User: What surface does this nanobody cover on its target, a thioredoxin family protein from Heliobacteriaceae?

Target: MDLLRSSSFDKVIANHDVYVVKFYTNWCPDCIRTEKGFRELASAYGDKARFGTVDAEEAASLAQNHGVRGIPTVIVFRQGKEIKRLLSKDAKTKEQIDDFLQQVLI

Starting binder: QVQLQESGGGLVQPGGSLRLSCAASGFTDSDAYDSWVRQAPGEGREWVSSIDIGDGTTYYADSVKGRFTIARDNVKNTLYLLMDSLKSDDTAVYYCARGDVRVFKRSWGQGTQVTVSS

The two are predicted to dock like this:
């Protein structure tokens, strides 16, 4: 699971057919609670997508440029283009993120 | 901009209790989290507990569950950490922090020392 930086984000996303990104901060409790679950989902869906994370406090401009207005936010890209996102109000548990990935990836 | 000031630290024996306070000055935004974070000598910062200011949901690190209680008095704009059954491993500087999720920024207090020693 990749840690994405502002400088490489666009290149990394474009180099994969399907890429799943979670925007997070180290101090958001829902981000902390879902960290392990997101790593498990990255393993479980590894044949369907590549997974990465962005620290929104470190990369605030990147997060803002992608319209991230809450954390965590999960965005799915296909061939470098965003196809769907999961908003923070619906991303509070591993199960909510898993349901979203099933809908988008399967 | 919020300013945060911790108090209530001190020296306590193992098995003892302390209550930390964090007074916040400024406007309280419901799109924020108040947190306790601690740092032992020579260690990185360790998240301890958080409370969602908007809905009051509480969160605890596994290392403190059942021993620590986070609470917030919204009228006084004051965050508390009630620490019971203290151990030597709890010795650290304790910081309060407020994370603003709209701008992805966190404000920090200056810290209060907690020392658990026999």

Model: It covers a patch of loops and helices. In the binder's CDR3, F104 lies against target A56, A63, V68 and I71, V101 meets target W27 and I71, and R106 rests on that same tryptophan. Binder Y33 in CDR1 and Y59 in CDR2 cover target P29, while framework W47 meets target I32. Numbering is sequential along each chain, not an antibody scheme. All structures here are computed, and their binding effects are predicted rather than measured.

User: Is V103->T in the binder tolerated without loss of affinity?

Model: Yes, predicted affinity even improves, making this mutant the incumbent, the design that further substitutions build on. The CDR3 valine has no consistent target contact, whereas threonine grazes target A60 and Q64. A small polar group may suit this edge of the interface.

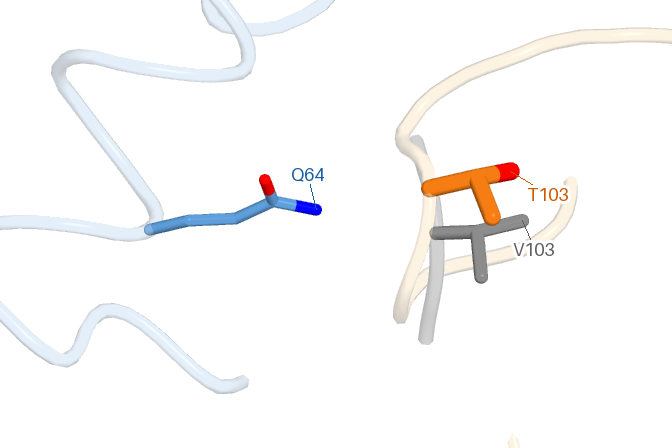
V103->T beside target Q64, with the old side chain gray, the new one orange and the target blue. The close-ups each come from a single predicted structure, whose polar contacts are dashed; the text follows the consensus of the predictions, so the two can differ.

User: Does R106->P weaken or strengthen the grip?

Model: It greatly weakens the predicted grip. The incumbent's arginine lies on target W27 and forms a salt bridge with target E57, but the mutant cannot be placed reliably. Proline restricts the backbone and lacks an amide hydrogen, so it may distort CDR3.

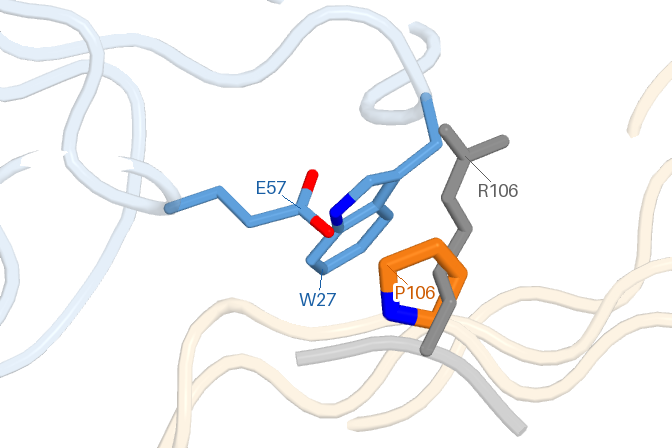
R106->P with target W27 and E57.

User: Does the F104->V mutant retain less affinity than the incumbent?

Model: Yes, far less is predicted. Phenylalanine nestles among target T25, A56, A60, A63, V68 and I71, while valine yields no dependable binding arrangement. It is probably too short to fill this largely nonpolar pocket.

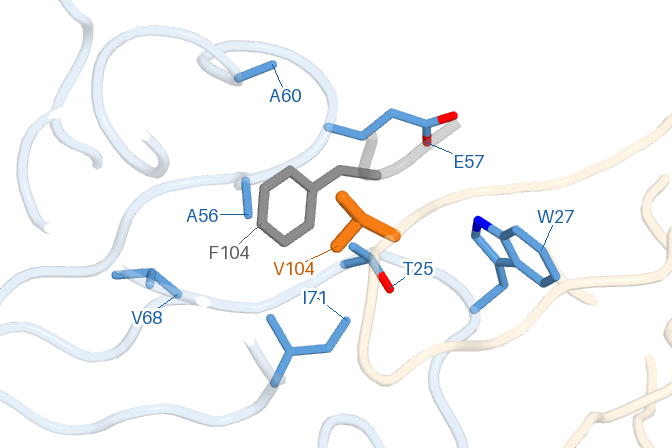
F104->V with target T25, W27, A56, E57, A60, V68 and I71.

User: After F104->I and R106->K, does the binder attach better?

Model: No, it is predicted to attach far less well, and its position becomes uncertain. Hydrophobicity and positive charge are conserved, but the ring in the pocket and the arginine beside target W27 and E57 are gone. Shape may matter, though the two effects cannot be separated.

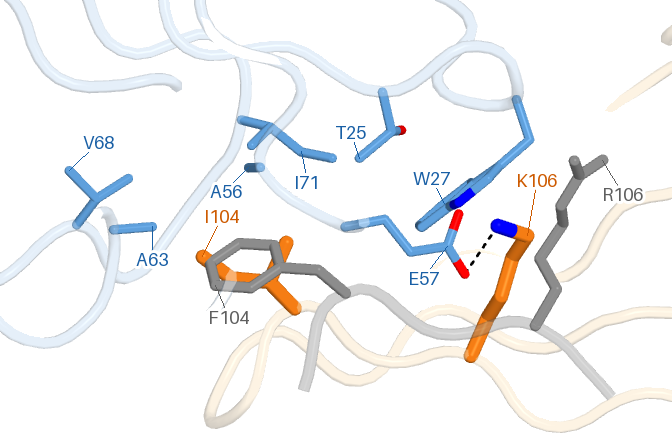
F104->I and R106->K near target W27, A56, E57 and V68.

User: Are V101->I and F104->D tolerated together?

Model: No, predicted affinity falls sharply, with no convincing complex. Isoleucine adds bulk where the incumbent's V101 meets target G70, and aspartate replaces the pocket's ring with a charge. Burying that charge would probably be costly, although either substitution could contribute.

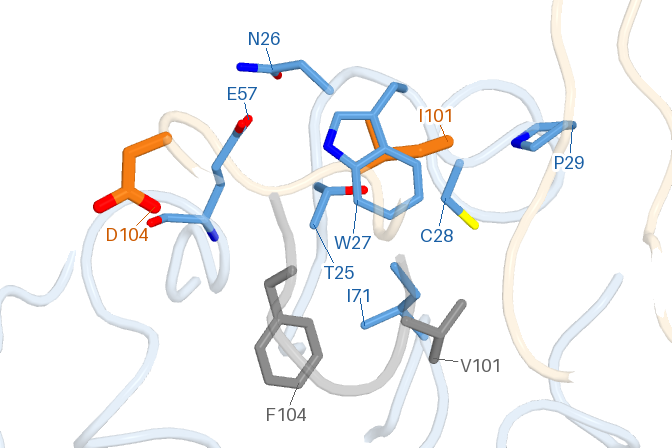
V101->I and F104->D laid onto the incumbent's pose, near target T25, W27, P29 and I71.

User: Does T103->R loosen or tighten the grip?

Model: Neither, the modelled grip is essentially unchanged, and threonine stays. Both side chains only brush target A60 and Q64, which may explain the tolerance. Binder R106 also loses its salt bridge to target E57, with no evident net cost.

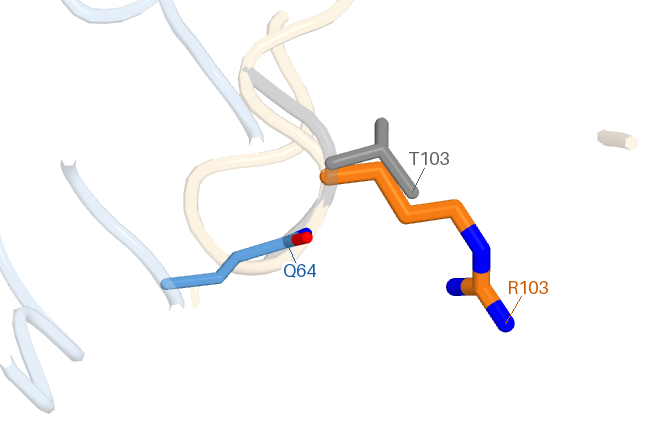
T103->R beside target Q64.

User: Does G99->K leave less affinity?

Model: Yes, much less is expected. This CDR3 glycine lightly touches target W27, and with lysine the binder finds no clear placement. There may be no room for a long side chain.

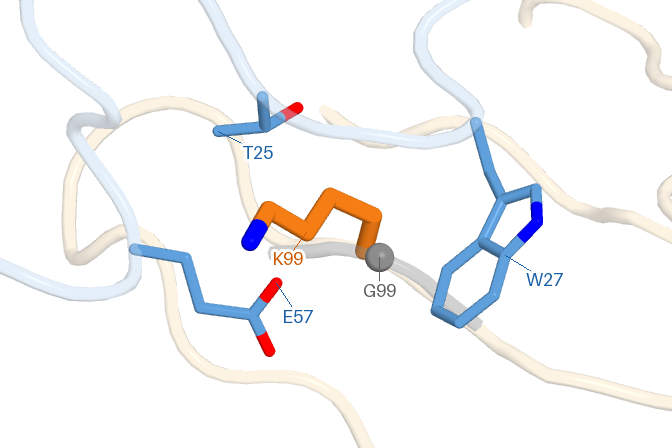
G99->K with target T25, W27 and E57.

User: Does the binder attach better with G99->V?

Model: No, computed attachment is far poorer. A nonpolar group might seem suited to target W27, yet valine also leaves the complex ill-defined. Lysine's charge is therefore unlikely to be the whole problem.

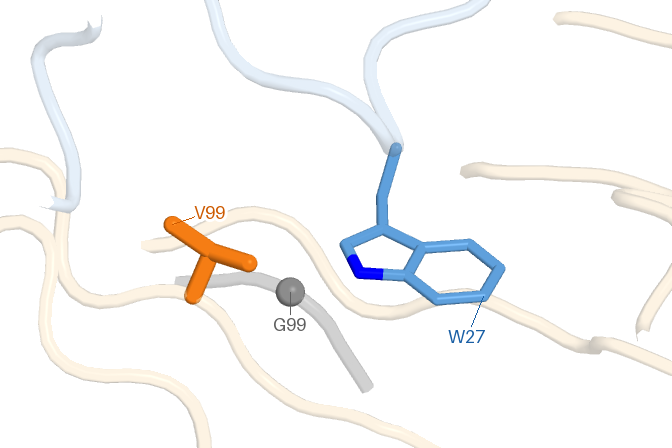
G99->V beside target W27.

User: Is G99->Q tolerated?

Model: No, much of the predicted affinity is lost. Even neutral, flexible glutamine gives no trustworthy placement, suggesting that the loop needs glycine's tiny size or backbone freedom beside target W27.

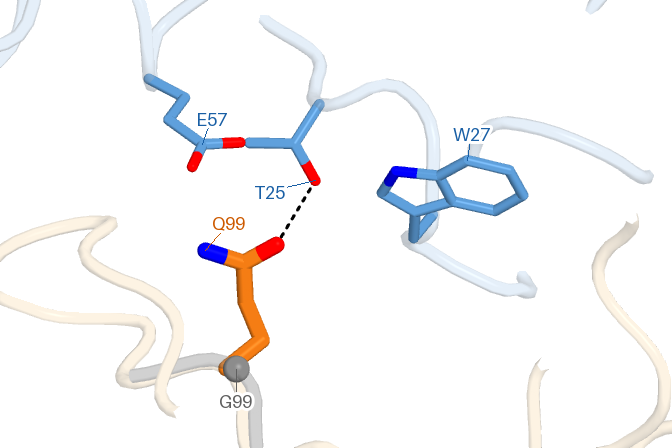
G99->Q with target T25, W27 and E57.

User: Does D52->R weaken or strengthen the hold?

Model: It strengthens the predicted hold, and this mutant becomes the incumbent. The CDR2 aspartate makes no lasting target contact, while arginine just reaches target D30, I71 and S88. Swapping a negative charge for a positive one near that acidic D30 plausibly helps. The gain comes despite losing the salt bridge between binder R106 and target E57.

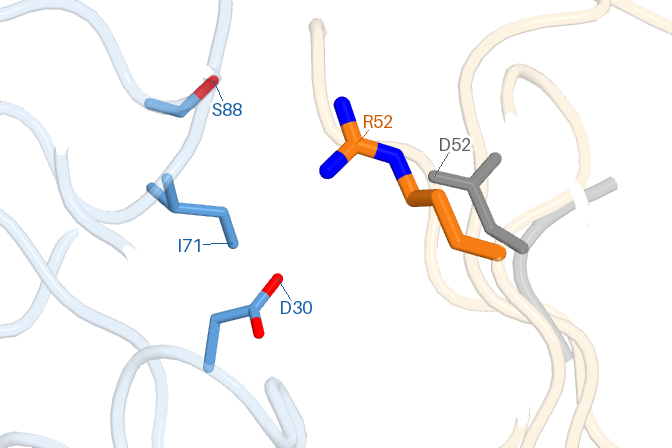
D52->R with target D30, I71 and S88.

User: Does the mutant with D100->E and R106->Q retain less affinity?

Model: No, it is predicted to hold more, and both CDR3 substitutions join the incumbent. Position 100 skims target W27 before and after. Glutamine stays against that tryptophan, as arginine does, and adds a backbone hydrogen bond to target E57.

Elsewhere, binder W47 gains packing with target I32, binder S50 meets target P29, and binder F104 adds a backbone hydrogen bond to target W27. In exchange, binder Y33 loses its contact with target C28 and hydrogen bond to target D30, and binder D55 loses a salt bridge to target K92 that arrives with D52->R. The interface seems to resettle, and neither substitution can take sole credit.

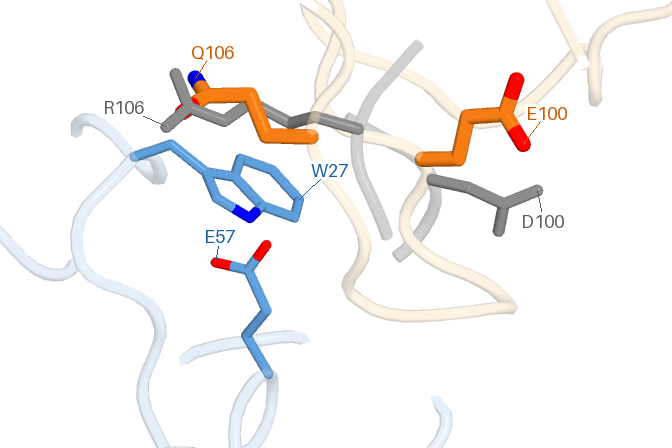
D100->E and R106->Q with target W27 and E57.

User: Is attachment better after V101->A?

Model: No, it is predicted to be far worse. Valine lightly touches target W27, R69 and G70, and alanine keeps those contacts and adds target I71, so the local contacts do not explain the drop. Binder W47 leaves target I32 and binder Q106 loses its bond to target E57, although binder Y33 regains target C28 and D30. Valine may help set the loop's shape.

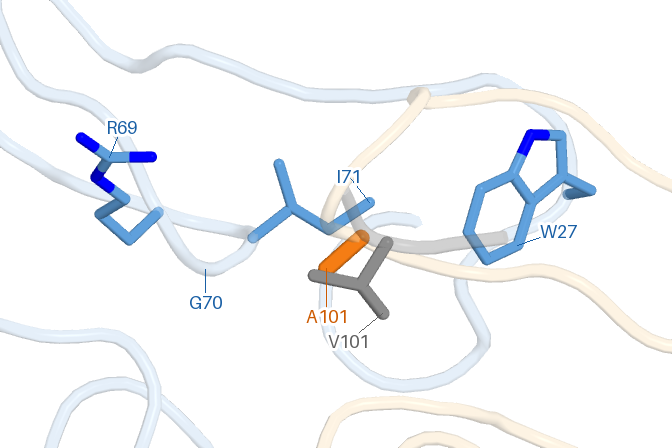
V101->A with target W27, R69, G70 and I71.

User: Can the binder take F104->W without losing affinity?

Model: No, computed affinity drops steeply. Tryptophan touches the same pocket residues but lacks phenylalanine's backbone hydrogen bond to target W27. Binder V101 gains packing on that W27, yet binder R102 loses a backbone hydrogen bond to target Q64, and binder R52 approaches the similarly charged target K92. The larger ring may push the binder out of register.

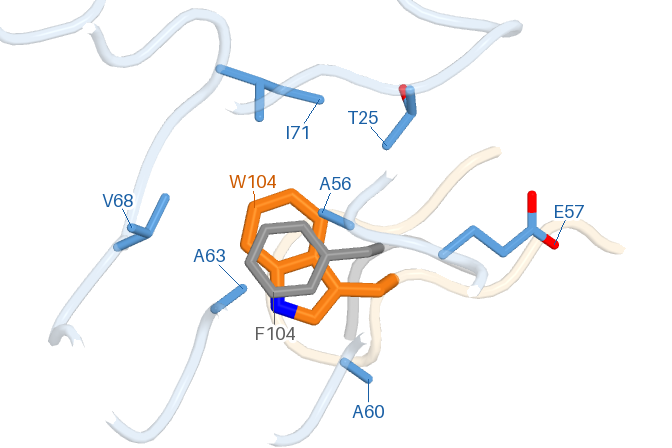
F104->W with target T25, A56, E57, A60, A63, V68 and I71.

User: Do F104->I and Q106->K weaken or strengthen the grip?

Model: They severely weaken the modelled grip, leaving no reliable pose. The incumbent's F104 fills the pocket, and the two original residues make backbone hydrogen bonds to target W27 and E57. The improved background evidently does not rescue this isoleucine and lysine pairing.

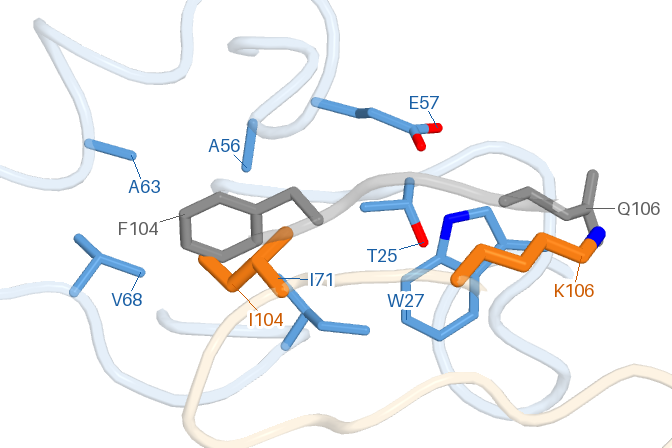
F104->I and Q106->K near target W27, A56, E57 and V68.

User: Does Y59->I retain less affinity than the incumbent?

Model: Yes, less is predicted. The CDR2 tyrosine spans target P29, D30 and R33, whereas isoleucine misses the aspartate. Binder Y33 also loses its packing against target W27, and binder R102 its bond to target Q64. The broad ring probably covers this helix better.

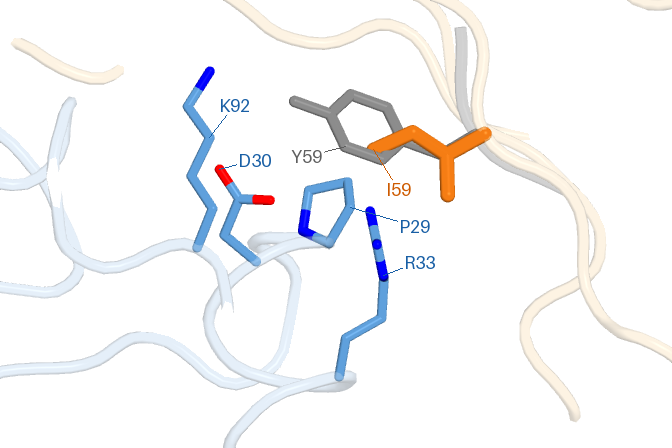
Y59->I with target P29, D30, R33 and K92.

User: With Y59->W and F104->I, does the binder attach better?

Model: No, expected attachment is much weaker. Tryptophan preserves tyrosine's contacts, but isoleucine keeps only target A56 in the pocket. Binder Y33 gains contacts with target C28 and D30, while packing on target I32 and backbone bonds to target Q64 and E57 disappear. The underfilled pocket is the likelier cause, though neither substitution is tested alone.

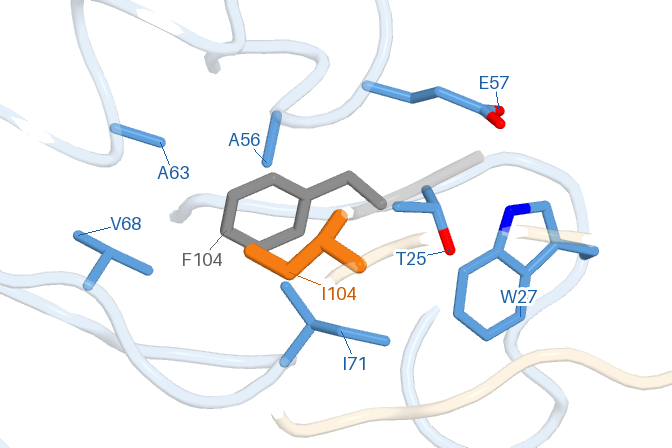
F104->I with target T25, W27, A56, E57, A63, V68 and I71.

User: Is G99->P tolerated with affinity intact?

Model: No, the predicted loss is large. Proline gives up glycine's light touch on target W27, which now meets binder V37 and W108. Binder F104 loses contact with target T25 and A60 and its backbone bond to target W27, and binder R52 nears target K92. A stiffer backbone may reshape CDR3 and partly unseat the ring.

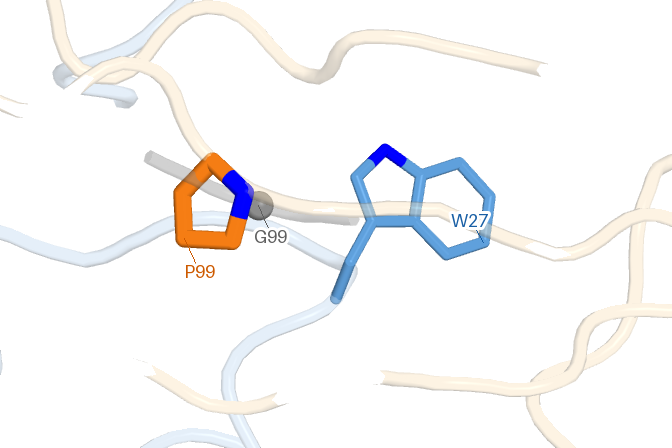
G99->P beside target W27.

User: Which design is best overall?

Model: The incumbent carrying V103->T, D52->R, D100->E and R106->Q is predicted to bind far better than the start, with a confidently modelled interface.

Final binder: QVQLQESGGGLVQPGGSLRLSCAASGFTDSDAYDSWVRQAPGEGREWVSSIRIGDGTTYYADSVKGRFTIARDNVKNTLYLLMDSLKSDDTAVYYCARGEVRTFKQSWGQGTQVTVSS

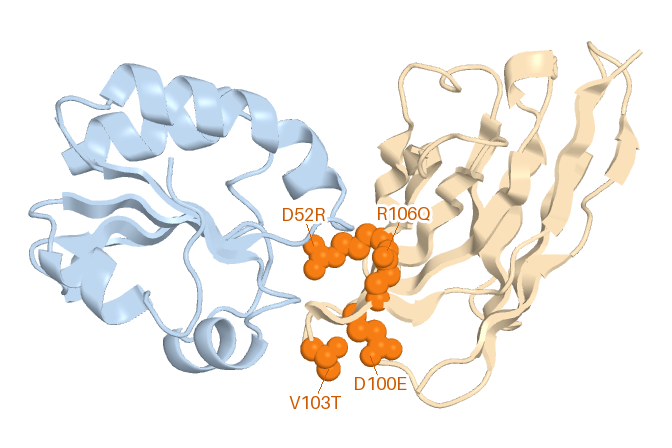
The whole final complex, with the target pale blue, the binder pale orange and side chains that differ from the start as orange spheres.

User: What does this target want from a binder?

Model: The predictions favor phenylalanine at binder position 104, filling the target's nonpolar pocket, with G99 and V101 apparently supporting the loop. Binder Q106, introduced alongside E100, covers target W27 and bonds to target E57, so a salt bridge there seems dispensable. Around target P29, D30 and I32, they favor the binder's aromatic Y59 and positive R52, with Y33, W47 and S50 adding contacts. At the rim, binder position 103 accepts polar threonine or arginine.

They argue against shrinking or enlarging the binder's F104, replacing G99, trimming V101 to alanine, exchanging Y59 for isoleucine, or placing proline at 106.